Client: My target is a DUF2470 domain-containing protein from Actinomycetes: MTVFEDAVVTAVLRHMNDDHATDNLVIVRAFAEPDATAAVMTGFDSVAGKWTATVDGADRPVRVPWPNELTDRASIRREVVALYKAGAERLGIELDDH

The starting minibinder is: SREEMIRITKRLIRIVKRTIRILRRMRRGYEEMGENPEAQRMVRILTRMEHALVVVELYLRRLLHILKN

Predicted structure:
Amino acid sequence: MTVFEDAVVTAVLRHMNDDHATDNLVIVRAFAEPDATAAVMTGFDSVAGKWTATVDGADRPVRVPWPNELTDRASIRREVVALYKAGAERLGIELDDH
Amino acid sequence: SREEMIRITKRLIRIVKRTIRILRRMRRGYEEMGENPEAQRMVRILTRMEHALVVVELYLRRLLHILKN
């Protein structure tokens, strides 16, 4: 089981929450809380990503398994993108151009 | 026309995404003021606005999906 350094985890969470808030919401709506109005990434391990979903004004912890177990830093980005694309397909939303 | 509506929807998505970035920048500015009560009130308001606009973006991308398919 791969364990990631705290600095790596912090950087990934910051990137996802600052630059990819919409992706977080797509993933959470598609695989856990269809009525979520907000999603914040709170952590991950080699097996799953973790978010807090806001549903009807209340926060709920969410865990979504990666399609494939993480093995290195590059696989984090790959698996996040994979969840996002699968989520967008499930929700019937258009991916970003470019 | 359908192509015109696609162009308009794509433009709206870009506007919403830019607005979200602006609101995030404003929120970060108030967060840097620390425990100031007025600043923290602004942080809460701007956070709610950011969350609402993310939902709007998802609806616009659903609309775009429908228009393209």
């Amino acid at each position: 089981m791969t364990v990631f350094e705290d600095a790596v985890v912090t950087a990934v969470l910051r990137h996802m929450n600052d630059d990819h808030a919409t992706d977080n919401l797509v993933i959470v709506r598609a695989f856990a809380e269809p009525d979520a109005t907000a999603a914040v990434m709170t952590g991950f391990d080699s097996v799953a990503g973790k978010w807090t979903a806001t549903v009807d004004g209340a926060d709920r912890p969410v865990r979504v398994p990666w399609p494939n177990e993480l093995t290195d830093r590059a696989s984090i980005r790959r698996e996040v993108v994979a969840l996002y694309k699968a989520g967008a397909e499930r929700l019937g939303i258009e991916l970003d151009d470019h | 026309s359908r192509e015109e509506m696609i162009r308009i929807t794509k433009r709206l998505i870009r506007i919403v995404k830019r607005t979200i970035r602006i609101l995030r920048r404003m929120r970060r500015g108030y967060e840097e003021m620390g425990e100031n009560p007025e600043a923290q009130r602004m942080v809460r308001i701007l956070t709610r606005m950011e969350h609402a606009l993310v939902v709007v973006e998802l609806y616009l991308r659903r609309l775009l999906h429908i228009l393209k398919n």

How does it sit?

Consultant: Every structure and binding effect here is a computed prediction, not a measurement. The binder uses two helices. On the first, Lys10, Lys17 and Arg28 form salt bridges with target Asp97, Asp96 and Asp18, respectively. On the second, Val54 and Leu58 rest against the target helix bearing Thr22 and Leu25, while Arg61, Leu64, His65 and Lys68 line the target loop around Glu94. Each mutant is compared with the reference, the best binder so far.

Client: What happens with Lys17Arg and Glu57Arg?

Consultant: They are predicted to destabilize the complex strongly, leaving no reliable pose. Lys17 pairs with target Asp96, and Glu57 hydrogen-bonds to target Thr22. Arginine at 57 removes a like charge near Asp96 but cannot accept a hydrogen bond as glutamate does, which may matter more.

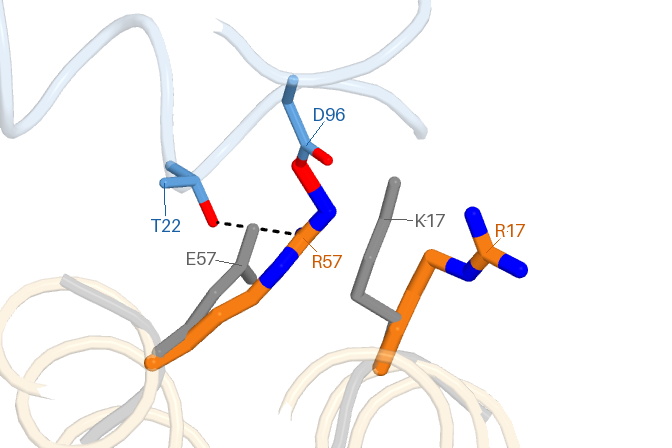
Glu57Arg and Lys17Arg near target Thr22 and Asp96, with old side chains gray, new ones orange and target residues blue. The close-ups each come from a single predicted structure, whose polar contacts are dashed; only those that persist from model to model count as bonds in the text.

Client: And Lys17Asn, Arg28Lys and Leu58Ile?

Consultant: The calculation heavily disfavors them, and the binder's placement becomes uncertain. Neutral asparagine cannot keep the salt bridge to target Asp96. Lysine may pair differently with target Asp18, and isoleucine reshapes the side chain touching target Thr22, Leu25 and Val26.

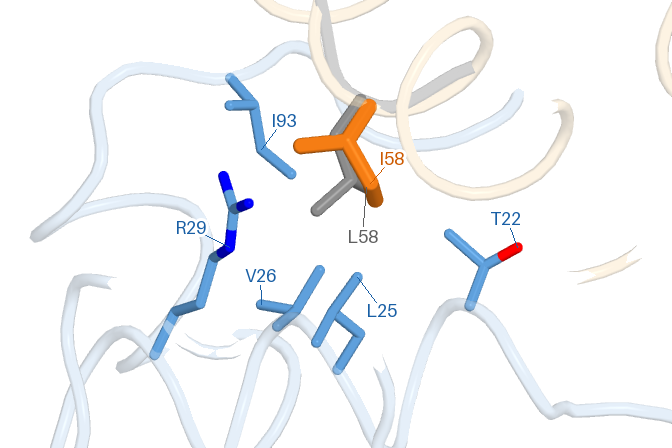
Leu58Ile near target Thr22, Leu25 and Val26, overlaid on the reference pose.

Client: How about Val54Ala with Tyr59Asp?

Consultant: The predicted effect is positive, making this the new reference. Alanine only grazes the target helix where valine was packed, and position 59 has no consistent contact either way. Elsewhere, binder Arg24, Arg27 and Glu31 gain salt bridges to target Asp19, Asp18 and Arg14, respectively. A smaller residue 54 may let the binder settle closer, though the two mutations cannot be separated.

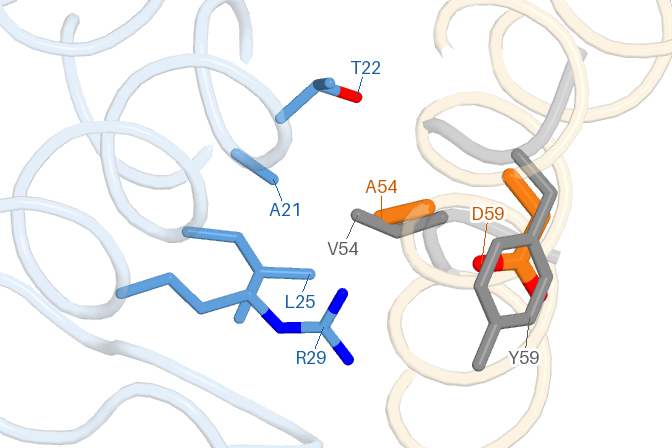
Val54Ala and Tyr59Asp with target Ala21, Thr22, Leu25 and Arg29.

Client: What do Ile20Met, Arg28Asn and Leu58Phe do?

Consultant: Together they are predicted to stabilize the complex, and all three carry forward. Phe58 trades leucine's contacts with target Thr22 and Leu25 for Arg29, Leu91 and Ile93 while keeping Val26, so its ring spans a largely hydrophobic patch between helix and loop. Asn28 gives up the salt bridge to target Asp18 but hydrogen-bonds to target Arg14, where arginine faced a like charge. Residue 20 remains marginal, and binder Ala54 now packs against target Ala21.

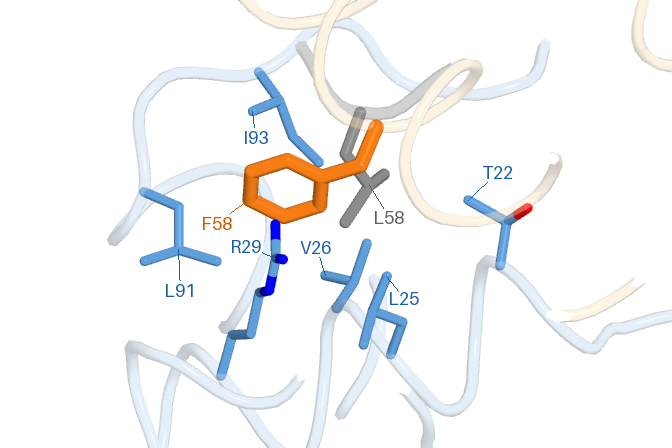
Leu58Phe among target Thr22, Leu25, Val26, Arg29, Leu91 and Ile93.

Client: What about Glu31Ile, Glu57Tyr and Lys68Val?

Consultant: This mutant is strongly disfavored by the calculation. Tyr57 swaps a hydrogen bond with target Thr22 for one with Asp96. Ile31 and Val68 lose salt bridges to target Arg14 and Glu94, and those of binder Arg24 and Arg27 also go. The few new contacts probably cannot replace four charge pairs.

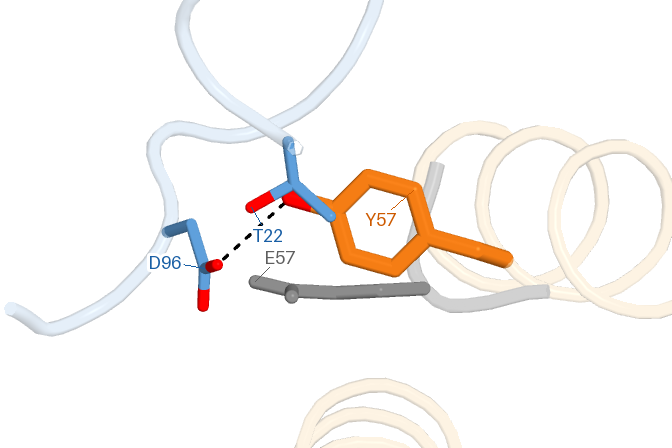
Glu57Tyr beside target Thr22 and Asp96.

Client: Suppose we make Ala54Gln and His65Asn?

Consultant: Expect a large destabilization of the modelled complex. Gln54 gains a hydrogen bond to the backbone of target Ala39 but leaves Thr22. Asn65 still touches the target loop, without histidine's hydrogen bond to Glu94. Binder Arg24 and Arg27 lose their salt bridges, perhaps because the bulkier residue 54 nudges the helices.

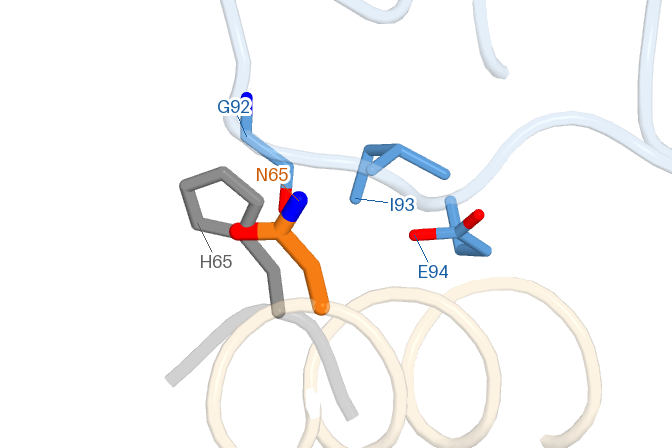
His65Asn against target Gly92, Ile93 and Glu94.

Client: And Ala54Trp, Asp59Glu and Leu64His?

Consultant: The predicted effect is sharply negative, with no dependable pose. Tryptophan may not fit where alanine meets target Ala21 and Thr22. Histidine also makes the contact with target Glu94 more polar, while Asp59 has only a glancing contact with target Arg29 to lose.

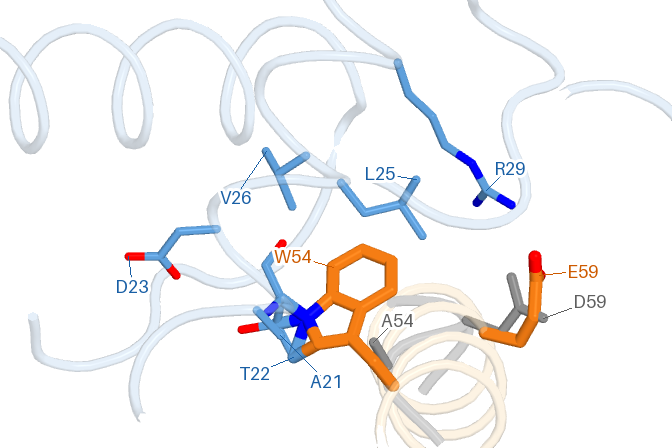
Ala54Trp and Asp59Glu near target Ala21, Thr22, Leu25 and Arg29.

Client: How do Ala54Leu, Phe58Trp and Arg61Glu fare?

Consultant: They are heavily disfavored, and the calculation cannot place the binder reliably. Reference Arg61 hydrogen-bonds to the backbone of target Glu94 and Leu95 and pairs with Asp96, so glutamate would likely be repelled. Enlarging both 54 and 58 could add crowding.

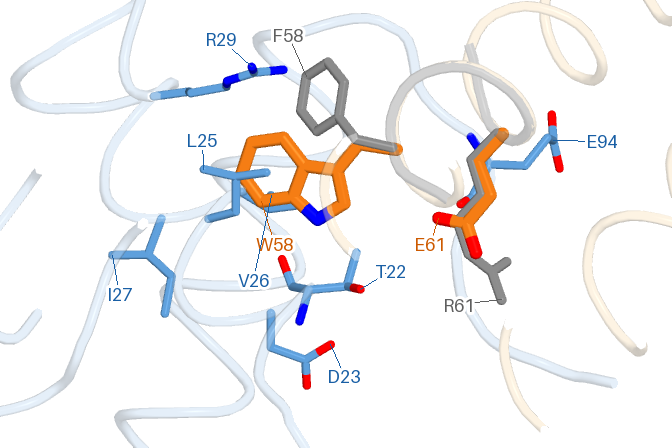
Phe58Trp and Arg61Glu near target Val26, Arg29 and Glu94, overlaid on the reference pose.

Client: What of Arg27Tyr, Arg62Trp and Lys68Arg?

Consultant: These are predicted to destabilize the complex severely, and the pose is unresolved. Tyrosine cannot keep Arg27's salt bridge to target Asp18. Tryptophan may be too broad where Arg62 lies against target Ile93, whereas arginine at 68 retains the charge that suits target Glu94.

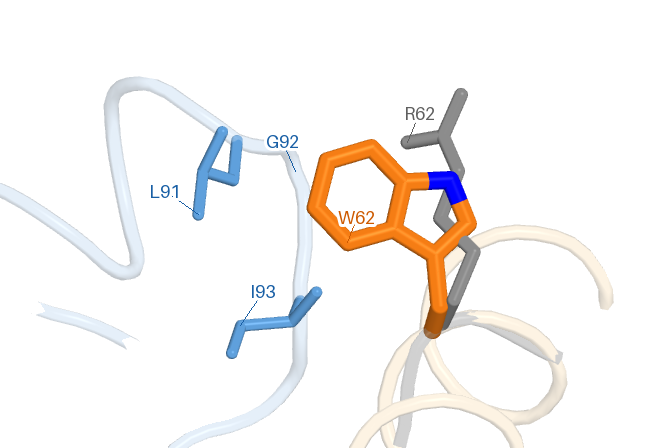
Arg62Trp near target Leu91, Gly92 and Ile93, overlaid on the reference pose.

Client: And Phe58Leu, Arg61Thr and Lys68Glu?

Consultant: The predicted effect is strongly negative, without a trustworthy pose. The mutant removes the ring touching target Leu91 and Ile93 and both positive charges paired with target Asp96 and Glu94. Glu68 would probably repel that acidic loop.

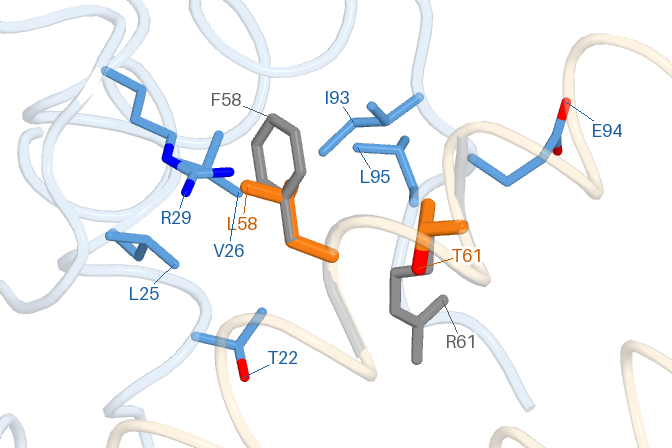
Phe58Leu and Arg61Thr near target Val26, Ile93 and Glu94, overlaid on the reference pose.

Client: What if we combine Ala54Tyr, Phe58Ser and Arg61Ala?

Consultant: The calculation disfavors that by a wide margin and finds no convincing arrangement. Tyrosine adds bulk by target Ala21, serine presumably leaves the hydrophobic patch uncovered, and alanine cannot reach target Asp96.

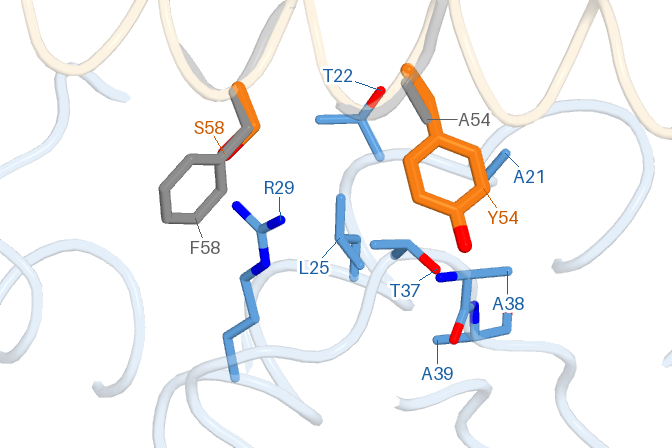
Ala54Tyr and Phe58Ser near target Ala21, Leu25 and Arg29, overlaid on the reference pose.

Client: How about Arg24Gln, Glu31Ala and Arg62Lys?

Consultant: A large destabilization is predicted. The pose shifts, and none of the new residues keeps a stable contact. Salt bridges to target Asp19 and Arg14 vanish, along with packing against target Ile93 and binder Asn28's hydrogen bond. The first helix's charge pairs may help fix the orientation.

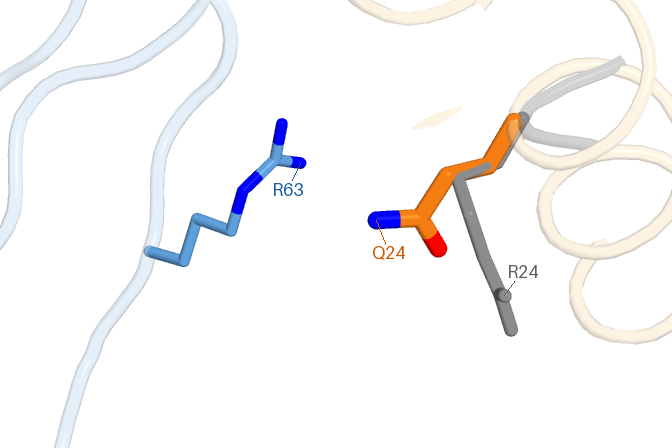
Arg24Gln with target Arg63, the reference binder overlaid on the mutant's pose.

Client: And Arg24Met, Ala54Met and Arg62Lys?

Consultant: This combination is strongly disfavored, leaving the modelled pose in doubt. Met24 has no charge to offer target Asp19, Met54 may crowd target Ala21 and Thr22, and lysine may cover target Ile93 less well than arginine.

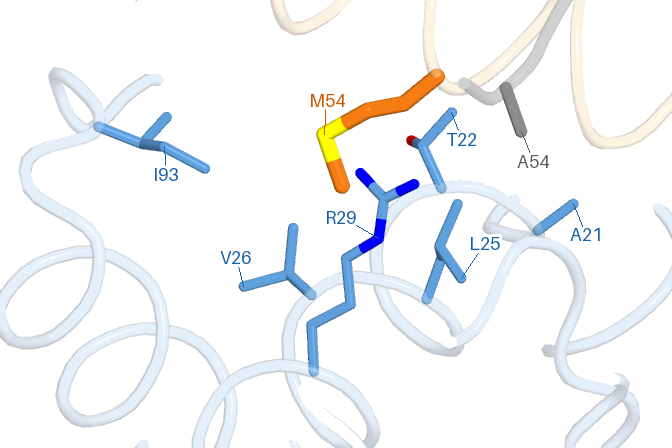
Ala54Met near target Ala21, Thr22 and Leu25.

Client: What about Arg61Ala, His65Met and Lys68Arg?

Consultant: Their predicted effect is very negative, and no pose is secure. All three positions contact target Glu94. Alanine and methionine remove polar groups that bond to its loop, and conserving the charge at 68 seems unable to compensate.

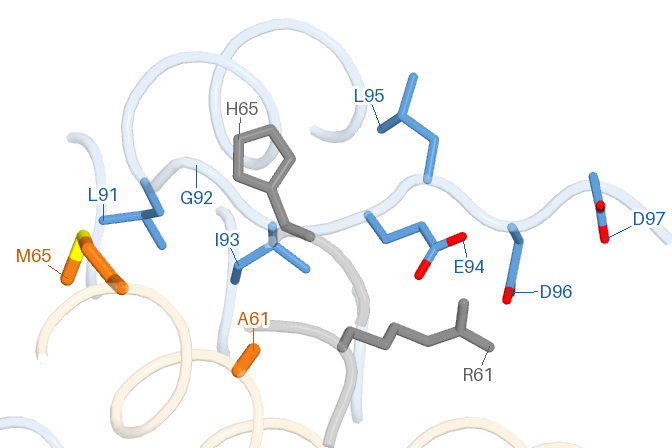
Arg61Ala and His65Met along the target loop from Leu91 to Asp97.

Client: And Glu31Asp, Val55His and His65Met?

Consultant: They are predicted to destabilize the complex greatly, with no credible pose. Aspartate may fall short of target Arg14, histidine puts a polar ring where valine meets target Leu25 and Thr37, and methionine is a poor substitute for histidine's hydrogen bond to target Glu94.

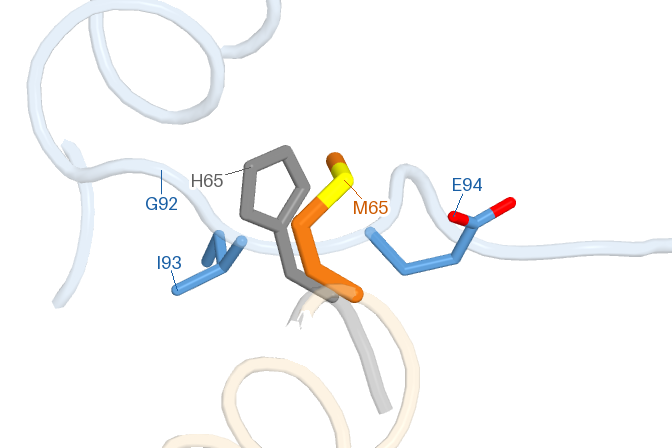
His65Met beside target Gly92, Ile93 and Glu94.

Client: What do Glu57Leu and Leu64Ala give?

Consultant: A strongly negative predicted effect, although both still touch their partners, target Thr22 and Glu94. Leu57 loses the hydrogen bond to Thr22, binder Ala54 stops packing there, and binder His65 loses its bond to Glu94. Those losses apparently outweigh removing the like charge near target Asp96.

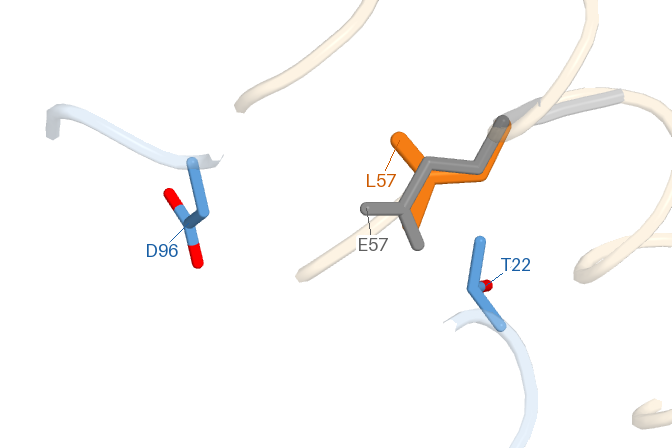
Glu57Leu near target Thr22 and Asp96.

Client: How about Met20Ile, Ala54Val and Phe58Leu?

Consultant: The calculation disfavors restoring these starting residues, though the loss is moderate. Val54 adds a contact with target Leu25, and Ile20 has no lasting contact. Leu58 returns to target Thr22 and Leu25, abandoning Arg29, Leu91 and Ile93. Binder Asn28 and Glu31 also release target Arg14, suggesting that central packing influences the first helix.

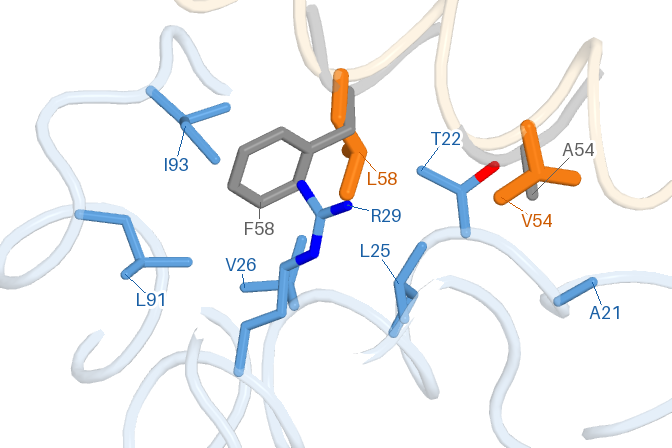
Phe58Leu and Ala54Val near target Ala21, Thr22, Val26, Leu91 and Ile93.

Client: Which design comes out best overall?

Consultant: The one carrying Ile20Met, Arg28Asn, Val54Ala, Leu58Phe and Tyr59Asp, which has a confidently modelled interface and is predicted to bind far better than the start: SREEMIRITKRLIRIVKRTMRILRRMRNGYEEMGENPEAQRMVRILTRMEHALAVVEFDLRRLLHILKN

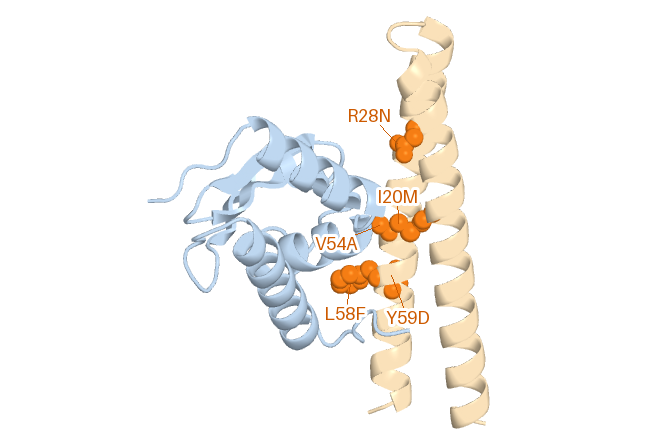
The final complex, with the target pale blue, the binder pale orange and side chains differing from the start as orange spheres.

Client: So what does this target want from a binder?

Consultant: Every mutant combines changes, so preferences at single positions are inferences. At the center, the predictions favor a small residue at binder position 54 against target Ala21 and Thr22, valine at 55, and phenylalanine at 58 reaching target Val26, Leu91 and Ile93. Glu57 supplies a hydrogen bond to target Thr22.

Around that center, they favor complementary charges and hydrogen bonds. Binder Lys17, Arg61, His65 and Lys68 engage target Glu94 and Asp96, with Arg62 and Leu64 packing along the same loop. Binder Arg24 and Arg27 pair with target Asp19 and Asp18, while Asn28 and Glu31 meet target Arg14. The predictions argue against bulk at 54, acids at 61 or 68, and trading these polar contacts for hydrophobic ones.